The target is arsenate reductase from a Gammaproteobacteria bacterium.

Target sequence: MLRLYGIKNCDSVKKAVKQLNEQQTPYEFVDLKQVTLDTALLKDWLSQQPKQLVNKRSTTYRSVKADWLAAEERNDRDAHIVILQNNPTLIKRPVIQKDDGTIIVGFDAETYQQL

Starting minibinder: MKYKIKKLKYKDDRAYIEAEDENGNELPAEWDGDDNEIVVDLKDGLLFVGKKNGKLKAVFKDDKTDEYRSVTLKSSAEGDLDDTKDLIIKLLEQ

Structure prediction before any mutation:
Amino acid sequence: MLRLYGIKNCDSVKKAVKQLNEQQTPYEFVDLKQVTLDTALLKDWLSQQPKQLVNKRSTTYRSVKADWLAAEERNDRDAHIVILQNNPTLIKRPVIQKDDGTIIVGFDAETYQQL
Amino acid sequence: MKYKIKKLKYKDDRAYIEAEDENGNELPAEWDGDDNEIVVDLKDGLLFVGKKNGKLKAVFKDDKTDEYRSVTLKSSAEGDLDDTKDLIIKLLEQ
């Protein structure tokens, strides 16, 4: 069972839901406004998608950019995790997590066709 | 370069936007429900349009410099963002 993390009223999430429904691909929706992502999960997600996990197309990123880049320069993954925990809206939506634990970050129609 | 917001409407806890470049070409736009803002793809960067303290706020991110600046949105009416308005956005260095 796929898990789709997101917020339903985001356009990218709506596109993902529409395509999964059209494909009849089963999934569980996880509302990012209703959950807190733990450290172990975020470490795993960041290790899988270190460059794509962060939504740099947001004004939230503006507020943390200096700290994020400083931690990146130091290779400080623990600092990145703390930033994500304090600013969960930095996580690029949607995120699909498959049963084997692999993730897909963001909506891409071609990639979703393989699901 | 001037861009035109033809419509900005709030309904069902989100905003909808129709925007065009100066040649009338539709600009891609996406609602980001996490930040409660619309992200509009401009030729030279990103325009973020959201509501803060009951007022319309816009921010431009410059692709070339990776810097952010506030943008003035012109409106024929002041008020709640629930109003539909034709707006002209001028990218200002401010």

Every structure and binding outcome here is computed rather than measured.

A quick check on W to Q at binder position 31: gain, loss or wash? A large predicted gain. This loop residue stops packing against target N9 but keeps its backbone hydrogen bonds to target D11, while binder E30 gains a salt bridge to target K15. Shedding the bulky ring may let the loop settle better. This becomes the running best.

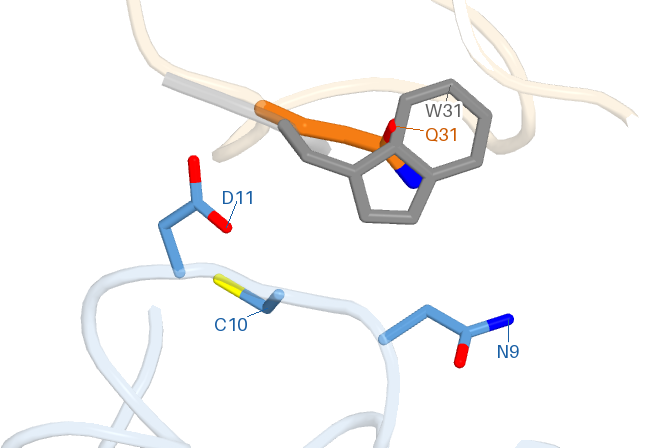
W to Q at position 31 beside target N9, C10 and D11, with the old side chain gray, the new one orange and target residues blue. Here and below, any dashes link polar atoms that lie close in one sampled model; the discussion ignores those that don't recur across predictions.

Would binding be better or worse after A to V at position 15, E to D at 30 and D to E at 34? Far worse, the model says, with no reliable bound structure. A15 makes no lasting contact, but E30 pairs with target K15 and D34 hydrogen-bonds to target T59, T60 and T89. A longer side chain might overshoot those threonines, though the replacements cannot be separated.

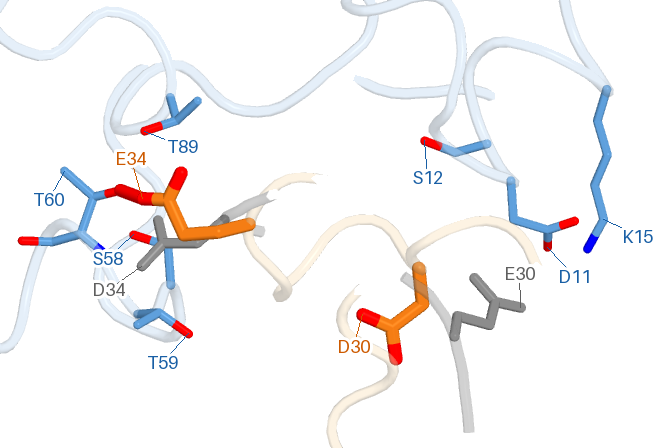
D to E at 34 and E to D at 30, with target K15, T59, T60 and T89.

What is the verdict on E to D at position 30, L to F at 46 and K to Y at 52? A predicted help. The shorter D30 trades target K15 for a salt bridge with target R57 and packs against target D11. On a binder strand, F46 rests against R57 as leucine did, and Y52 reaches target T59, where lysine had no steady partner. Binder V39 also engages R57. The credit is shared, and all three enter the running best.

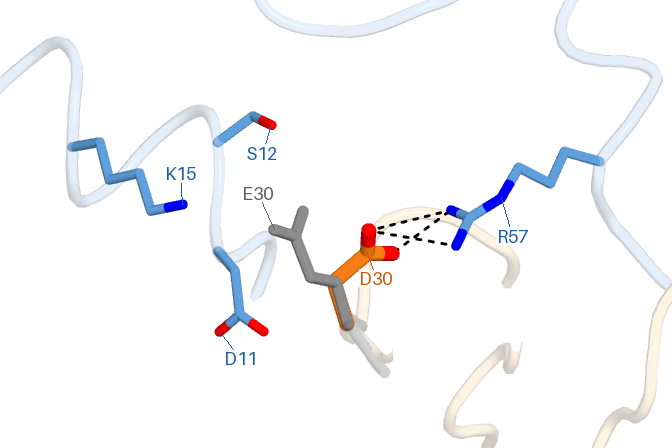
E to D at 30, with target D11, K15 and R57.

Should G to D at position 33 be avoided? Yes, predicted binding collapses, and the model cannot place the binder with confidence. G33 hydrogen-bonds through its backbone to target R93. An acid might seem suited to arginine, but this loop probably needs glycine's small size or flexibility.

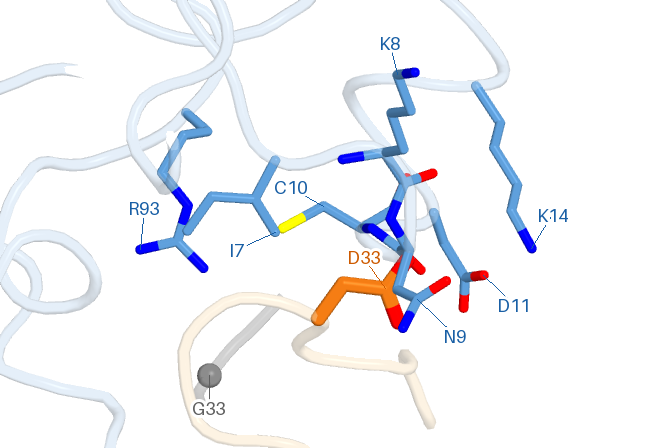
G to D at 33, overlaid on the earlier pose near target C10 and R93.

Are Q to N at position 31, E to R at 37 and Y to L at 52 likely to strengthen binding? No, the prediction is far worse, without a dependable pose. Q31 bonds to target D11 through its backbone, while E37 and Y52 both lean on target T59. Arginine cannot accept hydrogen bonds as E37 does, making it a suspect, though unproven.

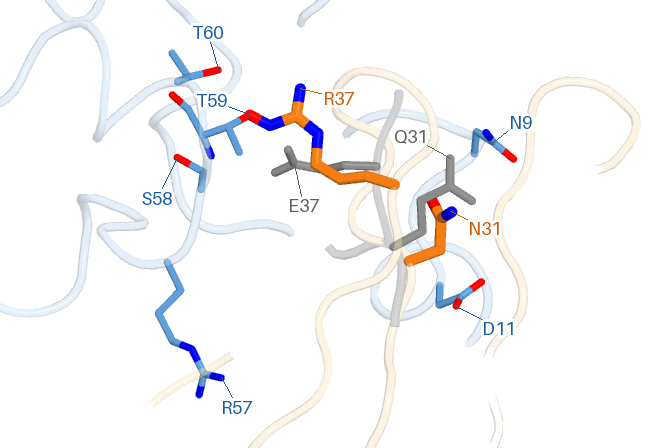
Q to N at 31 and E to R at 37, with target D11 and T59.

Gain, loss or wash for Y to L at position 68? A predicted loss. Both side chains pack against target R62, but binder D66 loses its backbone hydrogen bond to target K65, and binder K61 moves near the like-charged R62. A flat ring may support this patch better.

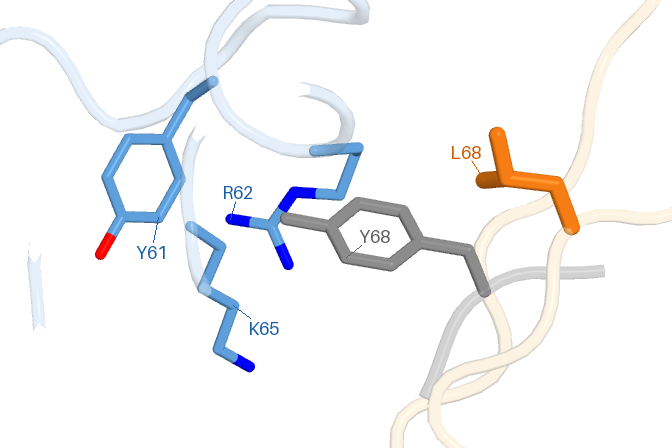
Y to L at 68, with target Y61, R62 and K65.

Does the binder fare better or worse with D to G at position 32, F to D at 48 and V to Y at 59? Far worse in the model, which finds no convincing complex. Glycine removes the carboxylate that bonds to the backbone of target D11 and S12. Aspartate puts charge where F48 covers target R57, S58 and T59, and tyrosine adds bulk where V59 meets T59. Any could be responsible.

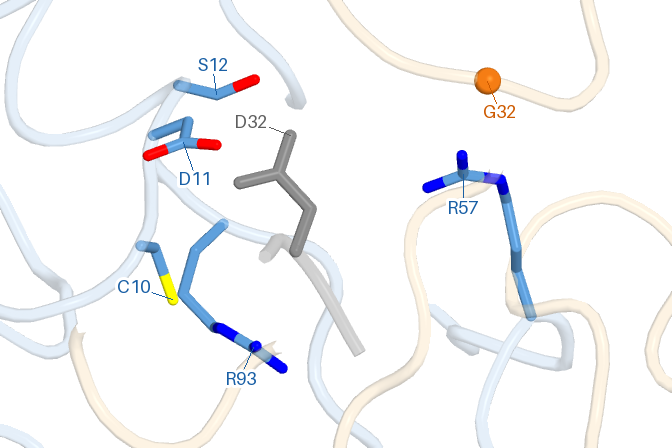
D to G at 32, overlaid on the earlier pose near target D11, S12 and R93.

Help or hindrance: Q to E at position 31, D to N at 32 and S to T at 70? A major predicted hindrance, leaving the pose uncertain. S70 only grazes target R62. The loop replacements shift a negative charge from position 32, which grips the start of a target helix, to position 31, which bonds to the acidic target D11. That plausibly weakens the anchor and adds repulsion.

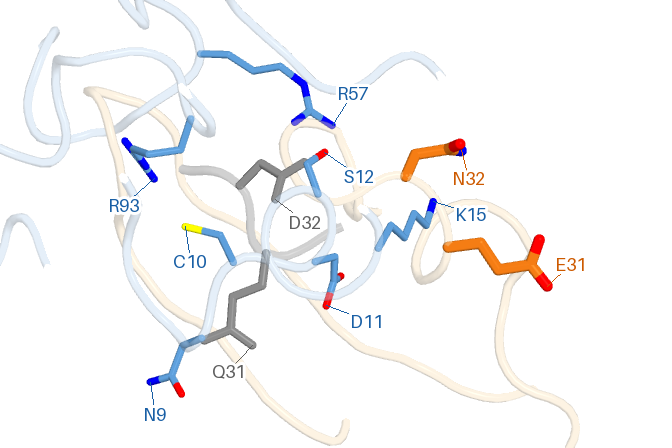
D to N at 32 and Q to E at 31, overlaid on the earlier pose near target D11 and S12.

Is it best to avoid E to M at position 37, V to A at 39 and V to L at 59? Yes, modelled binding drops sharply. Methionine loses E37's hydrogen bonds and packing with target T59. A39 keeps valine's contacts with target R57, while L59 shifts from T59 to target R62. Binder Y52 also leaves T59 and binder D34 releases target T89, suggesting that together they unsettle the threonine patch.

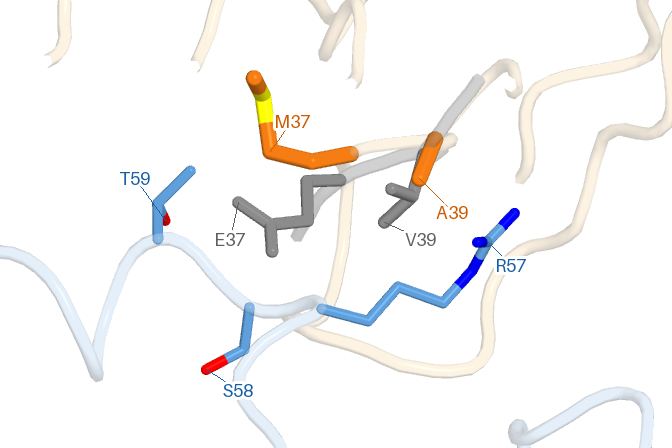
E to M at 37 and V to A at 39, with target R57, S58 and T59.

Is F to I at position 48 likely to strengthen binding? No, it is predicted to be about neutral. Isoleucine still covers target S58 and T59, although it loses target R57, as does the backbone hydrogen bond from binder V39. A smaller hydrophobic group seems sufficient. The running best keeps F48.

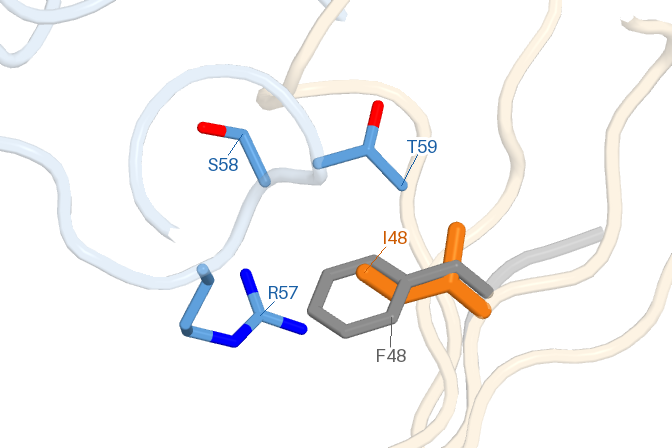
F to I at 48, with target R57, S58 and T59.

What does D to E at position 30 bring: gain, loss or wash? A large predicted loss. Glutamate gives up the salt bridge to target R57 and the packing on target D11, and bonds to target S12 instead. Binder D32 loses its hydrogen bonds to D11 and S12, pairing with target R93. This isolated reversal suggests that the shorter acid keeps the loop aligned.

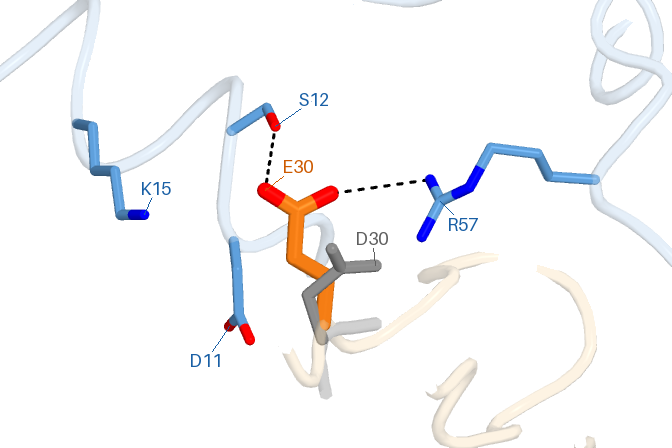
D to E at 30, with target D11, S12 and R57.

Would binding improve or worsen with G to A at position 33, D to Y at 35 and E to R at 37? It is predicted to worsen greatly, and no trustworthy pose emerges. The step adds a methyl where G33 meets target R93, removes the acid that pairs with target K33, and reverses the charge facing target T59. Their separate costs are unknown.

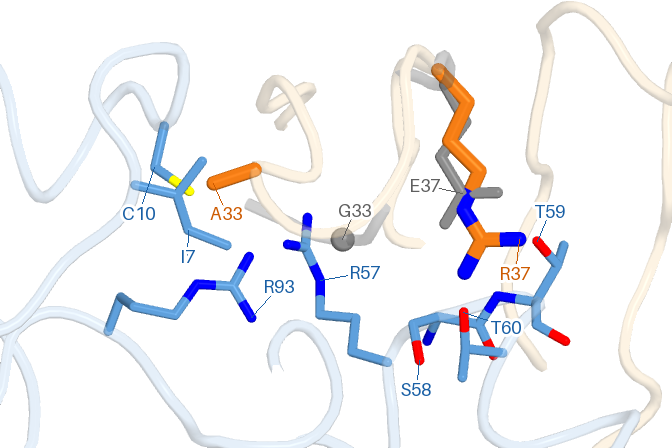
G to A at 33 and E to R at 37, overlaid on the earlier pose near target T59 and R93.

What is the verdict on D to E at position 32? A severe hindrance, by prediction. Glutamate keeps the bonds to target S12, N55 and R93, but loses the one to target D11's backbone and sits near that residue's negative charge. Binder V39 also loses its hydrogen bond to target R57. Charge alone seems insufficient: this site appears to need aspartate's exact reach.

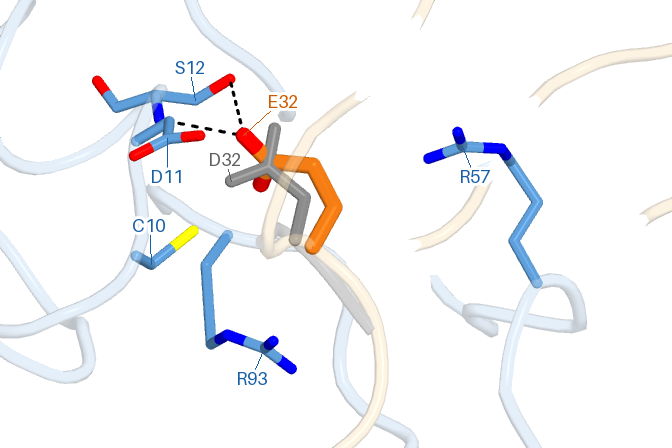
D to E at 32, with target D11, S12 and R93.

Should D to Y at position 34, E to Q at 37 and V to Q at 39 be avoided? As a set, yes: predicted binding plunges and the placement becomes unreliable. Both acids that hydrogen-bond to target T59 disappear, and a polar group replaces the valine against target R57. Tyrosine may also be too large for D34's place among the threonines.

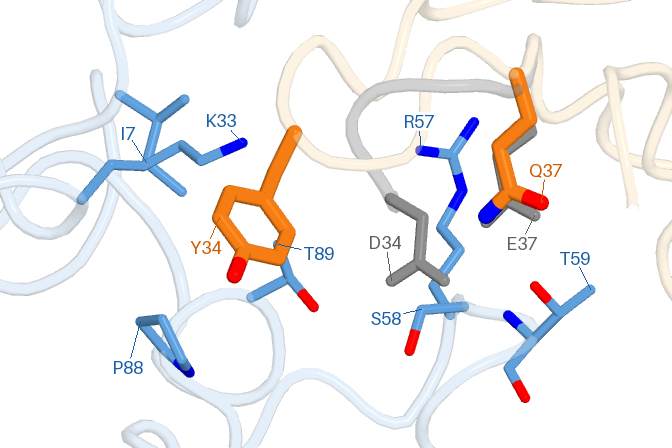
D to Y at 34 and E to Q at 37, overlaid on the earlier pose near target T59 and T89.

Is G to Q at position 33 likely to tighten binding? No, it is expected to weaken it greatly. Glutamine packs against target N9, but the backbone bond to target R93 goes. Binder Q31 and D32 also lose backbone bonds to target D11 and N55, respectively. As with aspartate, a side chain here seems to dislodge the loop.

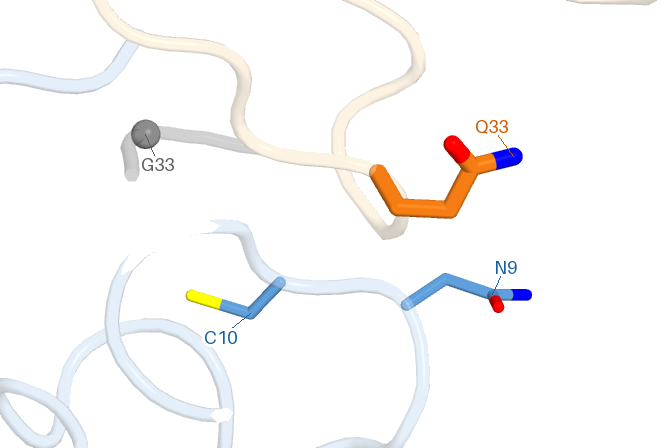
G to Q at 33 near target N9 and C10, with the old binder overlaid on the new pose.

A quick check on Y to P at position 68: gain, loss or wash? A computed loss. Proline has no steady target contact where tyrosine lay against target R62, and binder D66 and V39 lose backbone bonds to target K65 and R57. Proline also suits strands poorly. Like leucine, it lacks the aromatic face that arginine often favors.

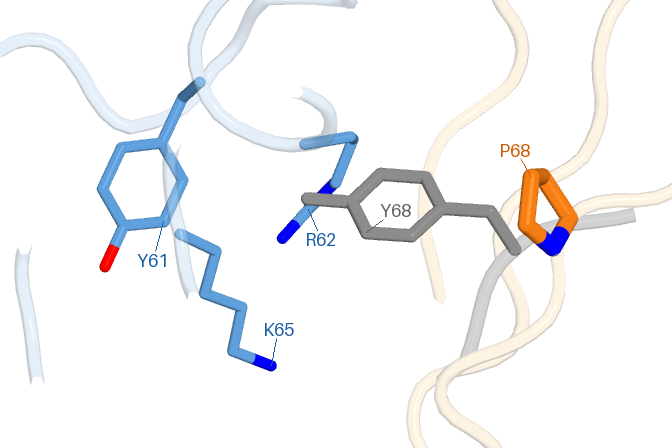
Y to P at 68, with target Y61, R62 and K65.

Better or worse after D to P at position 66? Worse, according to the model. Aspartate offers target K65 a salt bridge and a backbone hydrogen bond, whereas proline only brushes it. Losing that pairing probably explains the decline.

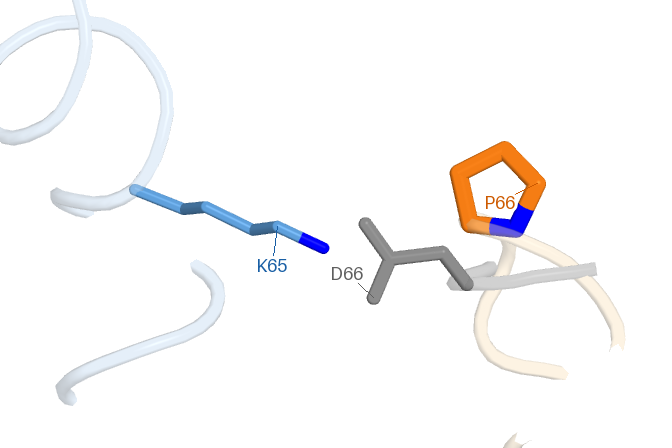
D to P at 66, with target K65.

Help, hindrance or neither: A to V at position 15, F to L at 46 and F to I at 48? A predicted help, and all three join the running best. Position 15 still makes no steady target contact, L46 keeps the packing on target R57, and I48 covers target S58 and T59 while leaving R57. The contacts do not explain the gain. I48 alone was neutral, which points to the other replacements or the combination.

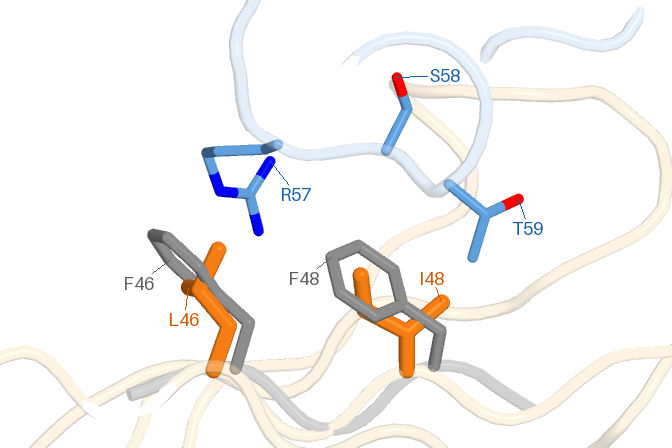
F to I at 48 and F to L at 46, with target R57, S58 and T59.

Are D to Y at position 35, Y to F at 68 and S to A at 70 worth avoiding? Together, yes: the prediction is far worse, with no credible docking. Tyrosine removes D35's salt bridge to target K33, while the other replacements strip hydroxyls near target R62. The lost acid is a plausible cause, but is never tested alone.

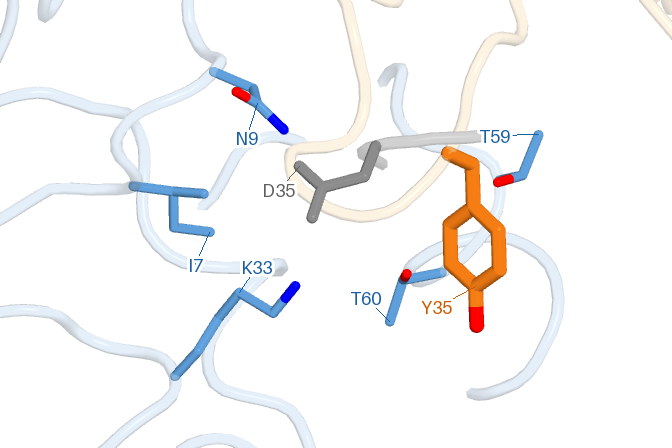
D to Y at 35, with target K33, T59 and T60.

The best design overall, predicted to bind far better than the start, carries V15, D30, Q31, I48 and Y52, with position 46 back to leucine: MKYKIKKLKYKDDRVYIEAEDENGNELPADQDGDDNEIVVDLKDGLLIVGKYNGKLKAVFKDDKTDEYRSVTLKSSAEGDLDDTKDLIIKLLEQ

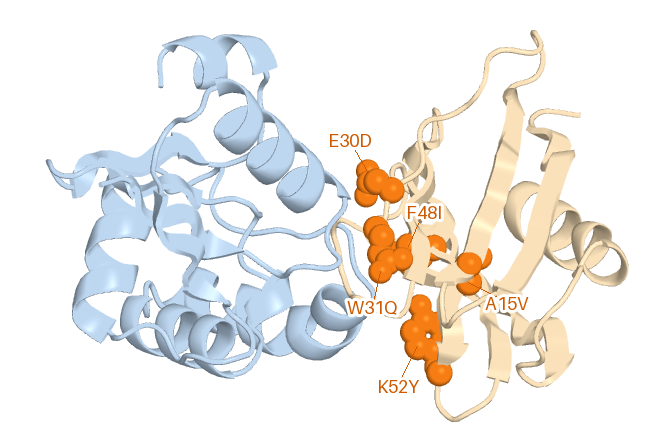
The final complex, with the target pale blue, the binder pale orange and side chains that differ from the start as orange spheres.

The predictions favor a compact, acidic binder loop at positions 30 to 35. D30 pairs with target R57, Q31 offers its backbone to target D11, D32 grips target D11 and S12, and G33 bonds to target R93. The best design also keeps D34 among target T59, T60 and T89, and D35 against target K33.

On the binder's strands, the favored arrangement has E37 bonding to target T59, hydrophobic V39, L46, I48 and Y52 covering target R57 to T59, and D41 pairing with R57. Farther along, the model prefers an acid at 66 for target K65 and tyrosine at 68 for target R62. It disfavors longer acids at 30 and 32, tryptophan at 31, side chains at 33 and proline at 66 or 68. Replacing the acids at 34, 35 or 37 also looks risky, though that evidence comes only from combined replacements.